# Reading a minibinder's interface with a glutaredoxin domain

The starting design is a 67-residue minibinder that rests mainly by its third helix against its target, a glutaredoxin domain-containing protein from Brevibacillus.

Starting binder: SMLVRRVRRMIAPAVRARNPNMSFEEMRELARAAAKEMGITSEKMIYEVAREAFLYMIAGPPPDDDQ

Target: MAQTVIIYTQKTCGPCQEEKMWLSQQNVAFEDRDIRENDAYFQEAIGLGASMTPVTLIEKDSGDRIVIHGFDKEQLKKRWIFPDPTLFSYTST

Predicted starting complex, target first:
């Protein structure tokens, strides 16, 4: 059930700042990986197919990985990264 | 810096047309070609140029970019 949220960002990236603010407002814990300051993080982002920033990597304890390119609220909501139990509770059919 | 600007100018049409699909390896090839024109063969320097050009492509101009 636990998940790890990693955001690959740059200091000069406005949408990166917007995503971090929005995720904080949603009480989503995340790790900010600056790809300009750290070559290893740059290589990670390239390996994920980055062609823009931010790139959001959601890694489940199961090993499942979800990669979202750009600040995309719809994708972030769909992937159920919110810690709010109400938001994570989908009605079983 | 000079190499970074040269690589950016070489890729500007490609960036406009196919930005989401240019790989870092393609960027390295462009940087190598530009470096070769300047007599530079250092793979470390070529990598650094490619990295800066790629960062420009994916995040837009850096804060002090007048290019």
């Amino acid at each position: 059930m636990a998940q790890t949220v990693i955001i690959y960002t740059q200091k000069t990236c406005g949408p990166c700042q917007e995503e971090k603010m929005w995720l904080s407002q949603q009480n989503v814990a995340f790790e900010d990986r600056d790809i300009r300051e750290n070559d290893a993080y740059f290589q990670e982002a390239i390996g994920l197919g980055a062609s823009m920033t931010p790139v959001t990597l959601i890694e489940k304890d199961s090993g499942d990985r979800i990669v979202i390119h750009g600040f995309d609220k719809e994708q972030l909501k769909k992937r159920w990264i919110f810690p709010d139990p109400t938001l994570f509770s989908y009605t079983s059919t | 810096s000079m190499l970074v600007r040269r690589v950016r100018r070489m890729i500007a049409p490609a960036v406009r047309a196919r930005n989401p699909n240019m790989s870092f390896e393609e960027m390295r090839e462009l940087a190598r070609a530009a470096a070769k024109e300047m007599g530079i063969t250092s793979e470390k320097m070529i990598y650094e140029v490619a990295r800066e050009a790629f960062l420009y492509m994916i995040a837009g101009p850096p804060p002090d970019d007048d290019q």

Binder F24, from helix 2, joins F54 of helix 3 over the target's hydrophobic F42 and I46. Along helix 3, Y47 hydrogen-bonds to target D39, R51 bonds to the backbone of target R36, L55 lies against target I35, R36 and F42, and I58 meets target M52. In the binder's following loop, P63 touches target T12.

Every structure and binding effect here is inferred by computation, and none is measured. We compare each mutant with the baseline, meaning the best design so far.

## 1. R51V

Is the R51V mutant predicted to outperform the starting design at binding? No, it underperforms badly. The arginine rests on target F42 and hydrogen-bonds to the backbone of target R36. Valine is short and has no side-chain donor, a plausible cause, though the mutant cannot be placed reliably enough to tell.

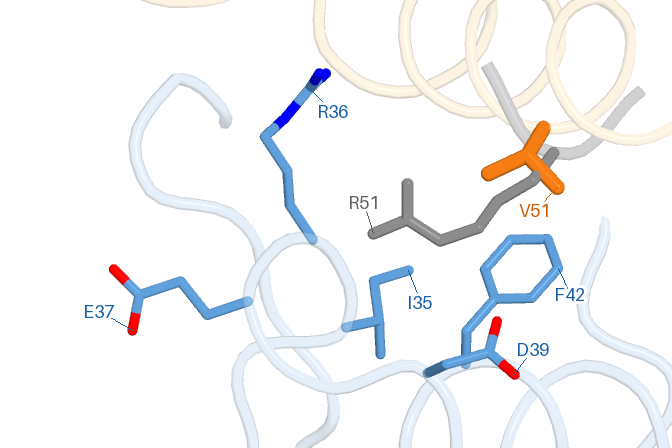
R51V near target R36, D39 and F42, with the old side chain gray, the new one orange and target residues blue. These views use one predicted model apiece and draw its polar contacts as dashes; only those that persist from model to model count as bonds in the text.

## 2. R51K

What does R51K do to the predicted strength of the complex? Nothing notable. Lysine gives up the bond to the target's R36 backbone, but stays against target F42 and forms a salt bridge with D39. One long, positive side chain can apparently stand in for another. The baseline keeps arginine.

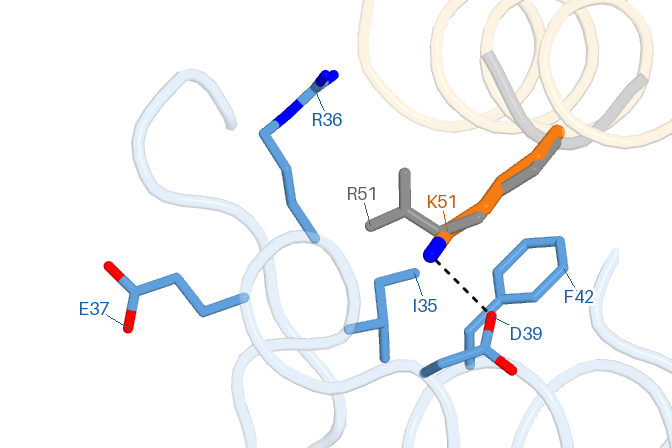
R51K beside target R36, D39 and F42.

## 3. Y56R

Does Y56R strengthen modelled binding to the target? Yes, greatly. The tyrosine, in helix 3, has no lasting contact with the target, and the arginine only grazes target R36.

The gains appear elsewhere: binder E52 forms a salt bridge with target R36, and the backbones of binder L55 and I58 hydrogen-bond to target Q10 and T53, respectively. The benefit therefore seems indirect, perhaps from a better-seated helix. We carry Y56R forward.

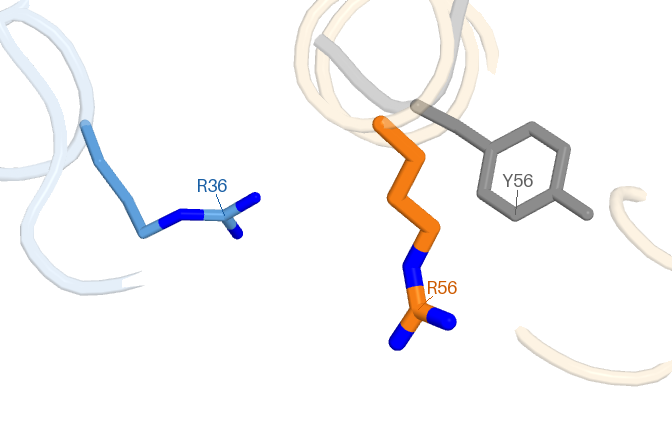
Y56R beside target R36.

## 4. L55W and A59H

Should a mutant with L55W and A59H outperform this new baseline? No, its predicted binding is far weaker. In helix 3, L55 nestles among target Q10, I35, R36 and F42, while A59 touches target C13. With both replaced, no dependable binding arrangement emerges. The bulky rings may crowd the interface, but we cannot blame either alone, and neither is kept.

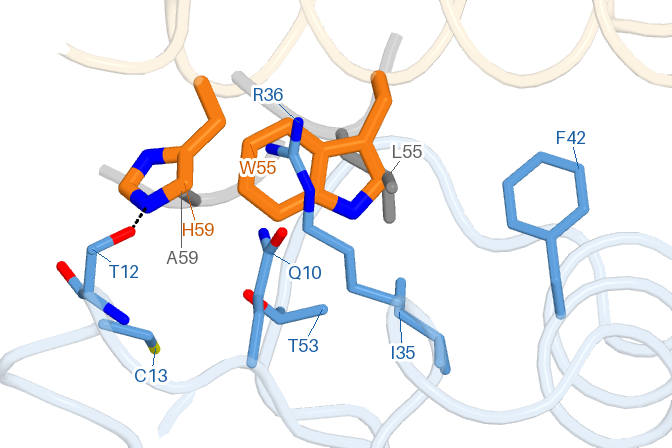
L55W and A59H with target Q10, C13, I35, R36 and F42.

## 5. A59V and P62V

What do A59V and P62V do to the computed strength of the complex? They weaken it. Binder V59 touches target Q10 as well as C13, and loop position 62 stays peripheral. Yet binder P61 loses its backbone bond to target G14 and its contact with P15, and binder P63 leaves target G14. Either substitution might unsettle the loop, and both are dropped.

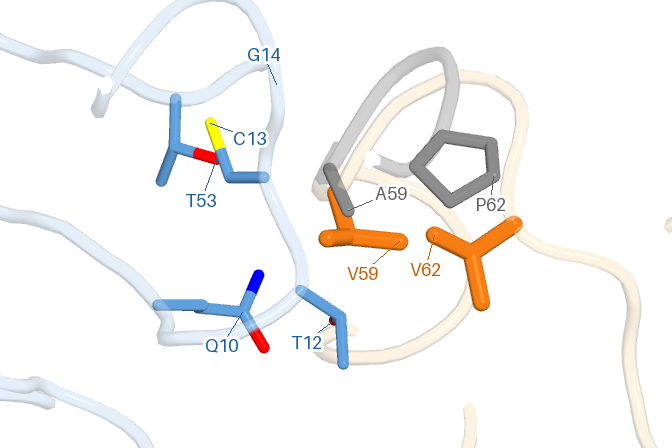
A59V and P62V near target Q10, T12, C13 and G14.

## 6. L55I and A59S

Do L55I and A59S strengthen predicted binding? No, it gets weaker. Isoleucine keeps target R36 and F42 but loses Q10 and I35. Serine bonds to target Q10 instead of touching C13, while binder I58 loses its hold on target T53. The new hydrogen bond apparently cannot repay these losses, and the baseline stands.

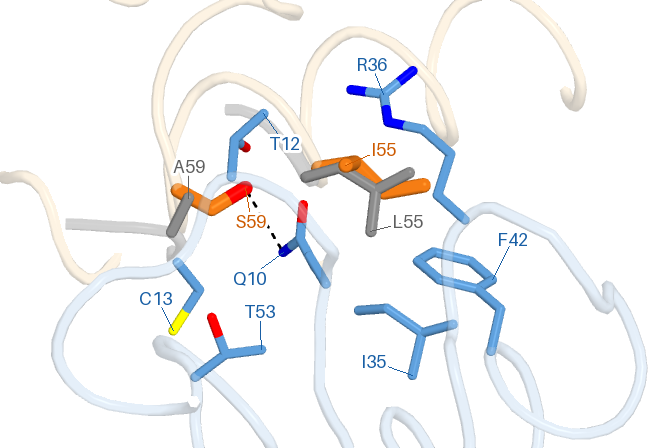
L55I and A59S among target Q10, I35, R36, F42 and T53.

## 7. A59N

Is A59N alone expected to bind better than the baseline? No, it underperforms. Asparagine keeps alanine's contact with target C13, adds Q10 and hydrogen-bonds to T12. But binder I58 loses its backbone bonds to target T53, and binder Y47 its bond to target Q43. Local gains seem to come at the expense of the wider fit, so alanine stays.

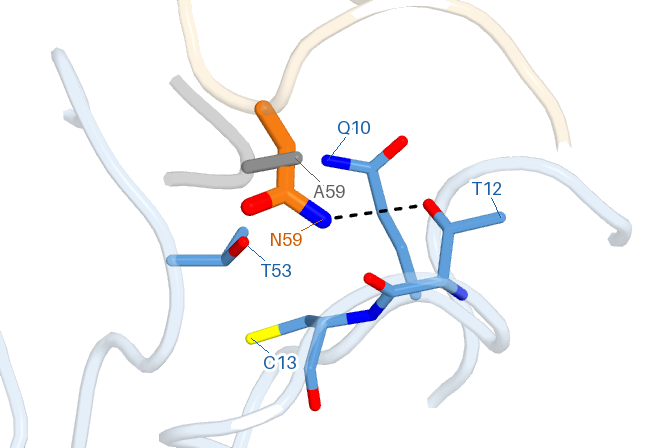
A59N with target Q10, T12, C13 and T53.

## 8. I58L and P61E

How do I58L and P61E affect the modelled strength of the complex? They strengthen it. Leucine, in helix 3, preserves the contacts with target S51, M52 and T53 and also reaches A50. In the loop, glutamate trades proline's contacts with target G14 and P15 for a hydrogen bond to T12.

Some packing is lost, including binder F54 against target I46 and binder A59 against target C13. Leucine's shape, the new polar bond or both may outweigh that. The pair enters the baseline together.

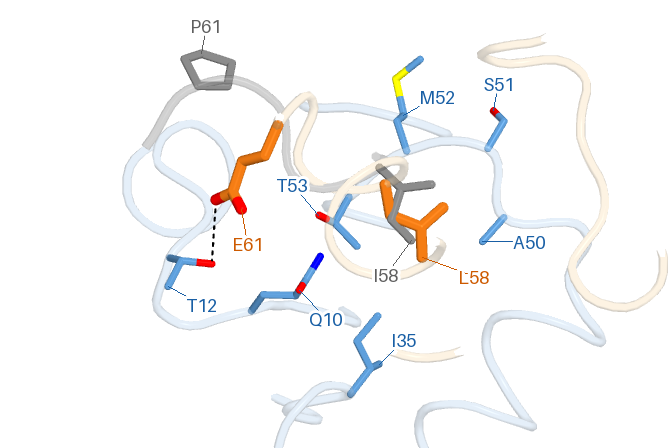
I58L and P61E near target T12, A50, S51, M52 and T53.

## 9. R51K and A59Q

Do R51K and A59Q tighten predicted binding? No, it stays about the same. Lysine retains target D39 and F42 but lacks arginine's bonds to the target backbone. Glutamine bonds to target T12, while binder E61 loses that partner and binder L58 loses a bond to target T53. Gains and losses may cancel, so a larger residue at 59 is not always costly. Neither substitution is kept.

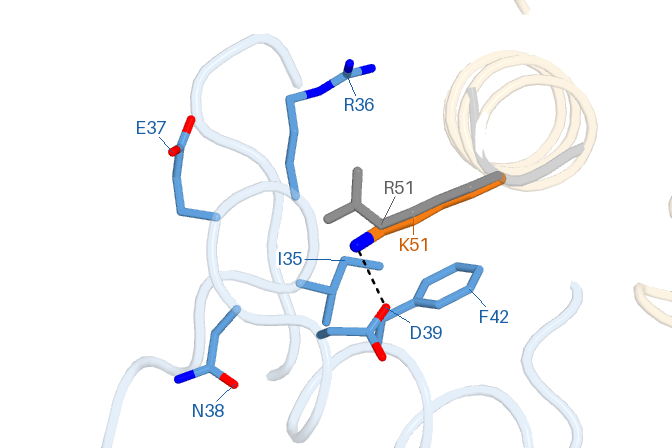
R51K beside target I35, R36, D39 and F42.

## 10. L55K and L58I

Does the mutant with L55K and L58I outperform the baseline in computed binding? No, it falls far short. Lysine loses leucine's packing against target Q10 and I35, isoleucine loses target A50, and binder R51 lets go of the target backbone. A new salt bridge from binder E61 to target R36 does not rescue it. A charge in a largely hydrophobic site is probably costly, though the pair leaves that unproven. Both leucines stay.

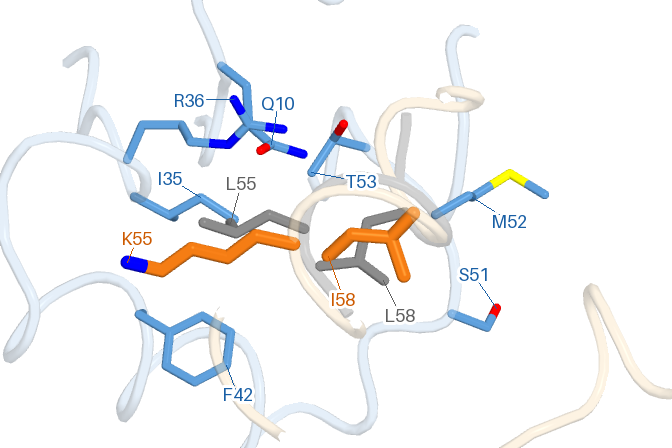
L55K and L58I with target Q10, I35, R36, F42 and M52.

## 11. L58V and E61N

What do L58V and E61N do to the complex's predicted strength? They weaken it. Valine keeps the backbone bonds to target T53 but no longer lies against A50 or T53. Asparagine still bonds to target T12, and binder R56 now sits near the like charge of target R36. Shorter reach and poorer charge balance could each contribute. The baseline is unchanged.

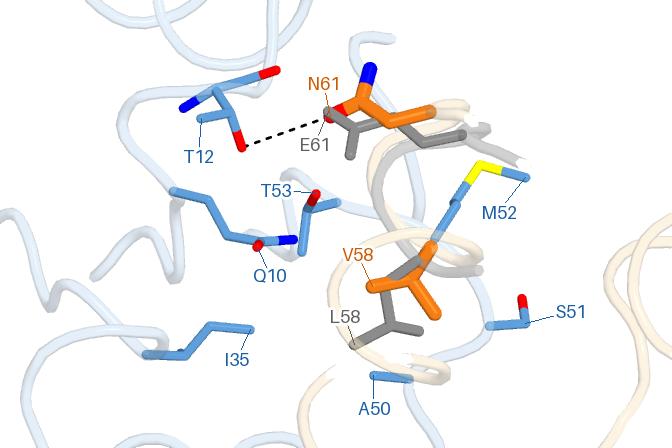
L58V and E61N near target T12, A50, S51, M52 and T53.

## 12. F24W

Is F24W expected to strengthen binding? No, it makes little difference. From helix 2, tryptophan covers target F42 and I46 just as phenylalanine does. There seems to be room for the larger ring but nothing extra for it to gain, so we keep F24.

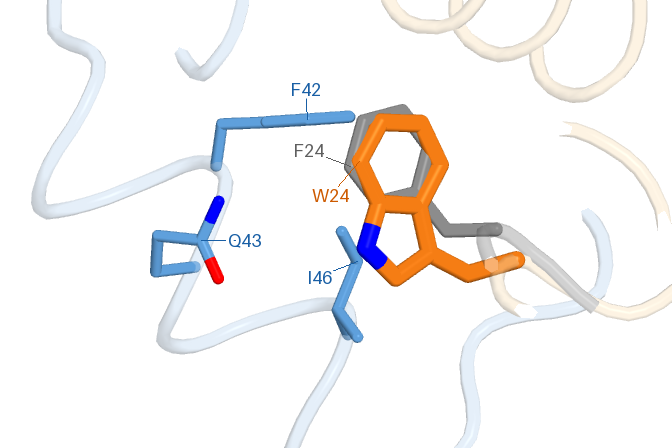
F24W against target F42, Q43 and I46.

## 13. P20G

Is the P20G mutant predicted to outperform the baseline at binding? Yes, it is. This binder loop position only brushes target S51, before and after, so the contacts do not explain the gain. Glycine allows backbone shapes that proline forbids and might let the neighbouring helix settle, but that is conjecture. We carry P20G forward.

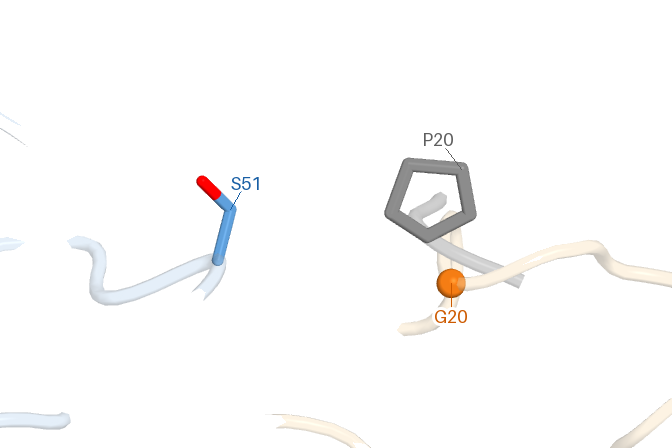
P20G beside target S51.

## 14. R51W

What happens to the computed strength of the complex with R51W? It drops sharply. In this baseline, arginine bonds to the backbones of target I35 and R36, pairs with D39 and leans on F42. The mutant finds no convincing placement. Tryptophan, like valine, lacks the flexible reach and positive charge that arginine and lysine share, which suggests those features matter. R51 stays.

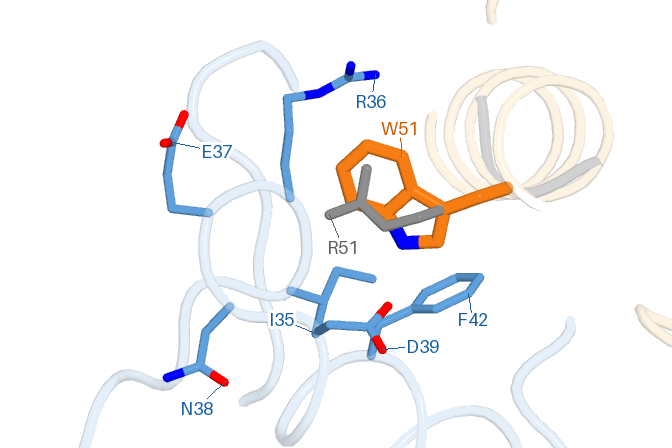
R51W, laid onto the earlier design's pose, with target I35, R36, D39 and F42.

## 15. F24V

Does F24V strengthen modelled binding? No, it becomes much weaker. Valine still touches target F42 and I46, so the partners alone do not account for the drop. Since phenylalanine and tryptophan both serve, a broad aromatic face probably covers this patch as a small side chain cannot. F24 remains.

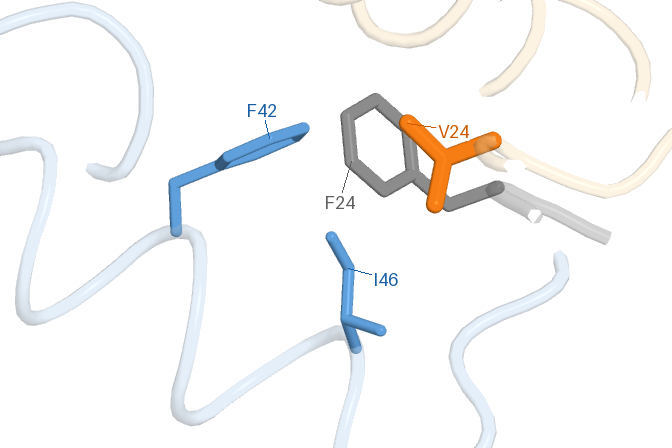
F24V against target F42 and I46.

## 16. Y47L

Should we expect the Y47L mutant to bind better than the baseline? No, it underperforms. The helix 3 tyrosine rests on target D39 and hydrogen-bonds to both D39 and Q43. Leucine makes no persistent contact, and binder R51 loses its bond to the target's I35 backbone. Hydrophobic bulk seems a poor replacement for a ring with a polar tip, so tyrosine stays.

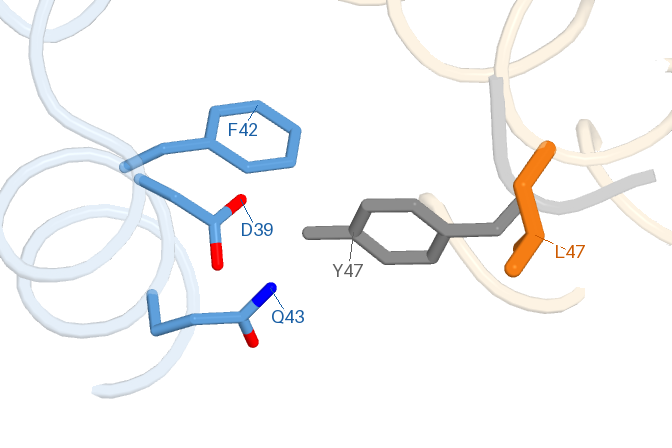
Y47L near target D39, F42 and Q43.

## 17. Y47A

What does Y47A do to the predicted strength of the complex? It weakens it. Alanine also loses target D39 and Q43, and binder R51 again releases target I35. The shared pattern suggests that tyrosine both makes its own bonds and helps position the arginine. The substitution is not kept.

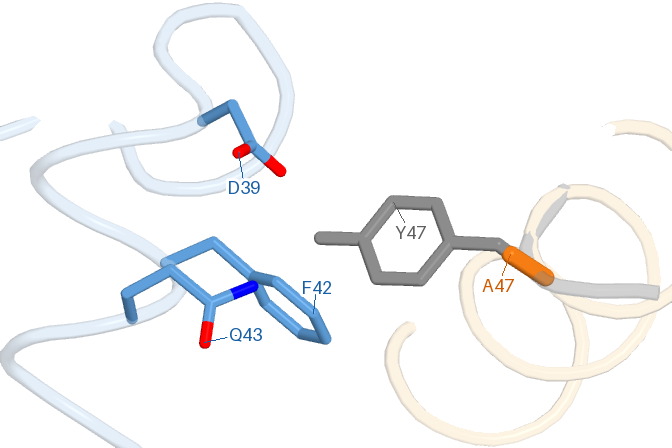
Y47A near target D39, F42 and Q43.

## What the target asks of a binder

The best design overall carries P20G, Y56R, I58L and P61E. It is predicted to bind far better than the start, with a confidently modelled interface.

Final binder: SMLVRRVRRMIAPAVRARNGNMSFEEMRELARAAAKEMGITSEKMIYEVAREAFLRMLAGEPPDDDQ

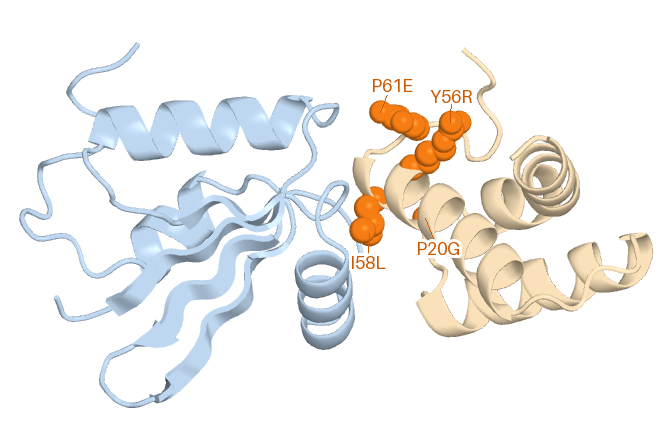
The final complex, with the target pale blue, the binder pale orange and side chains that differ from the start as orange spheres.

The predictions favor hydrophobic cover around target F42, supplied by a large aromatic residue at binder position 24, with F54 and L55 alongside. They favor leucine at 58, lying along the target loop from A50 to T53 with its backbone bonded to T53, although the evidence for both leucines comes from paired substitutions.

Around this core, they favor tyrosine at binder position 47 and a long, positive side chain at 51, both facing target D39. Binder E52 pairs with target R36, and binder E61 bonds to target T12. Arginine at 56 and glycine at 20 help despite scant contact, and nothing tried at 59 improves on alanine.

The changes to avoid, on these predictions, are shrinking binder position 24, putting a hydrophobic residue at 51 or an aliphatic one at 47, and probably adding bulk or charge at 55. A new hydrogen bond is unlikely to help if it costs the binder its hold on target T53.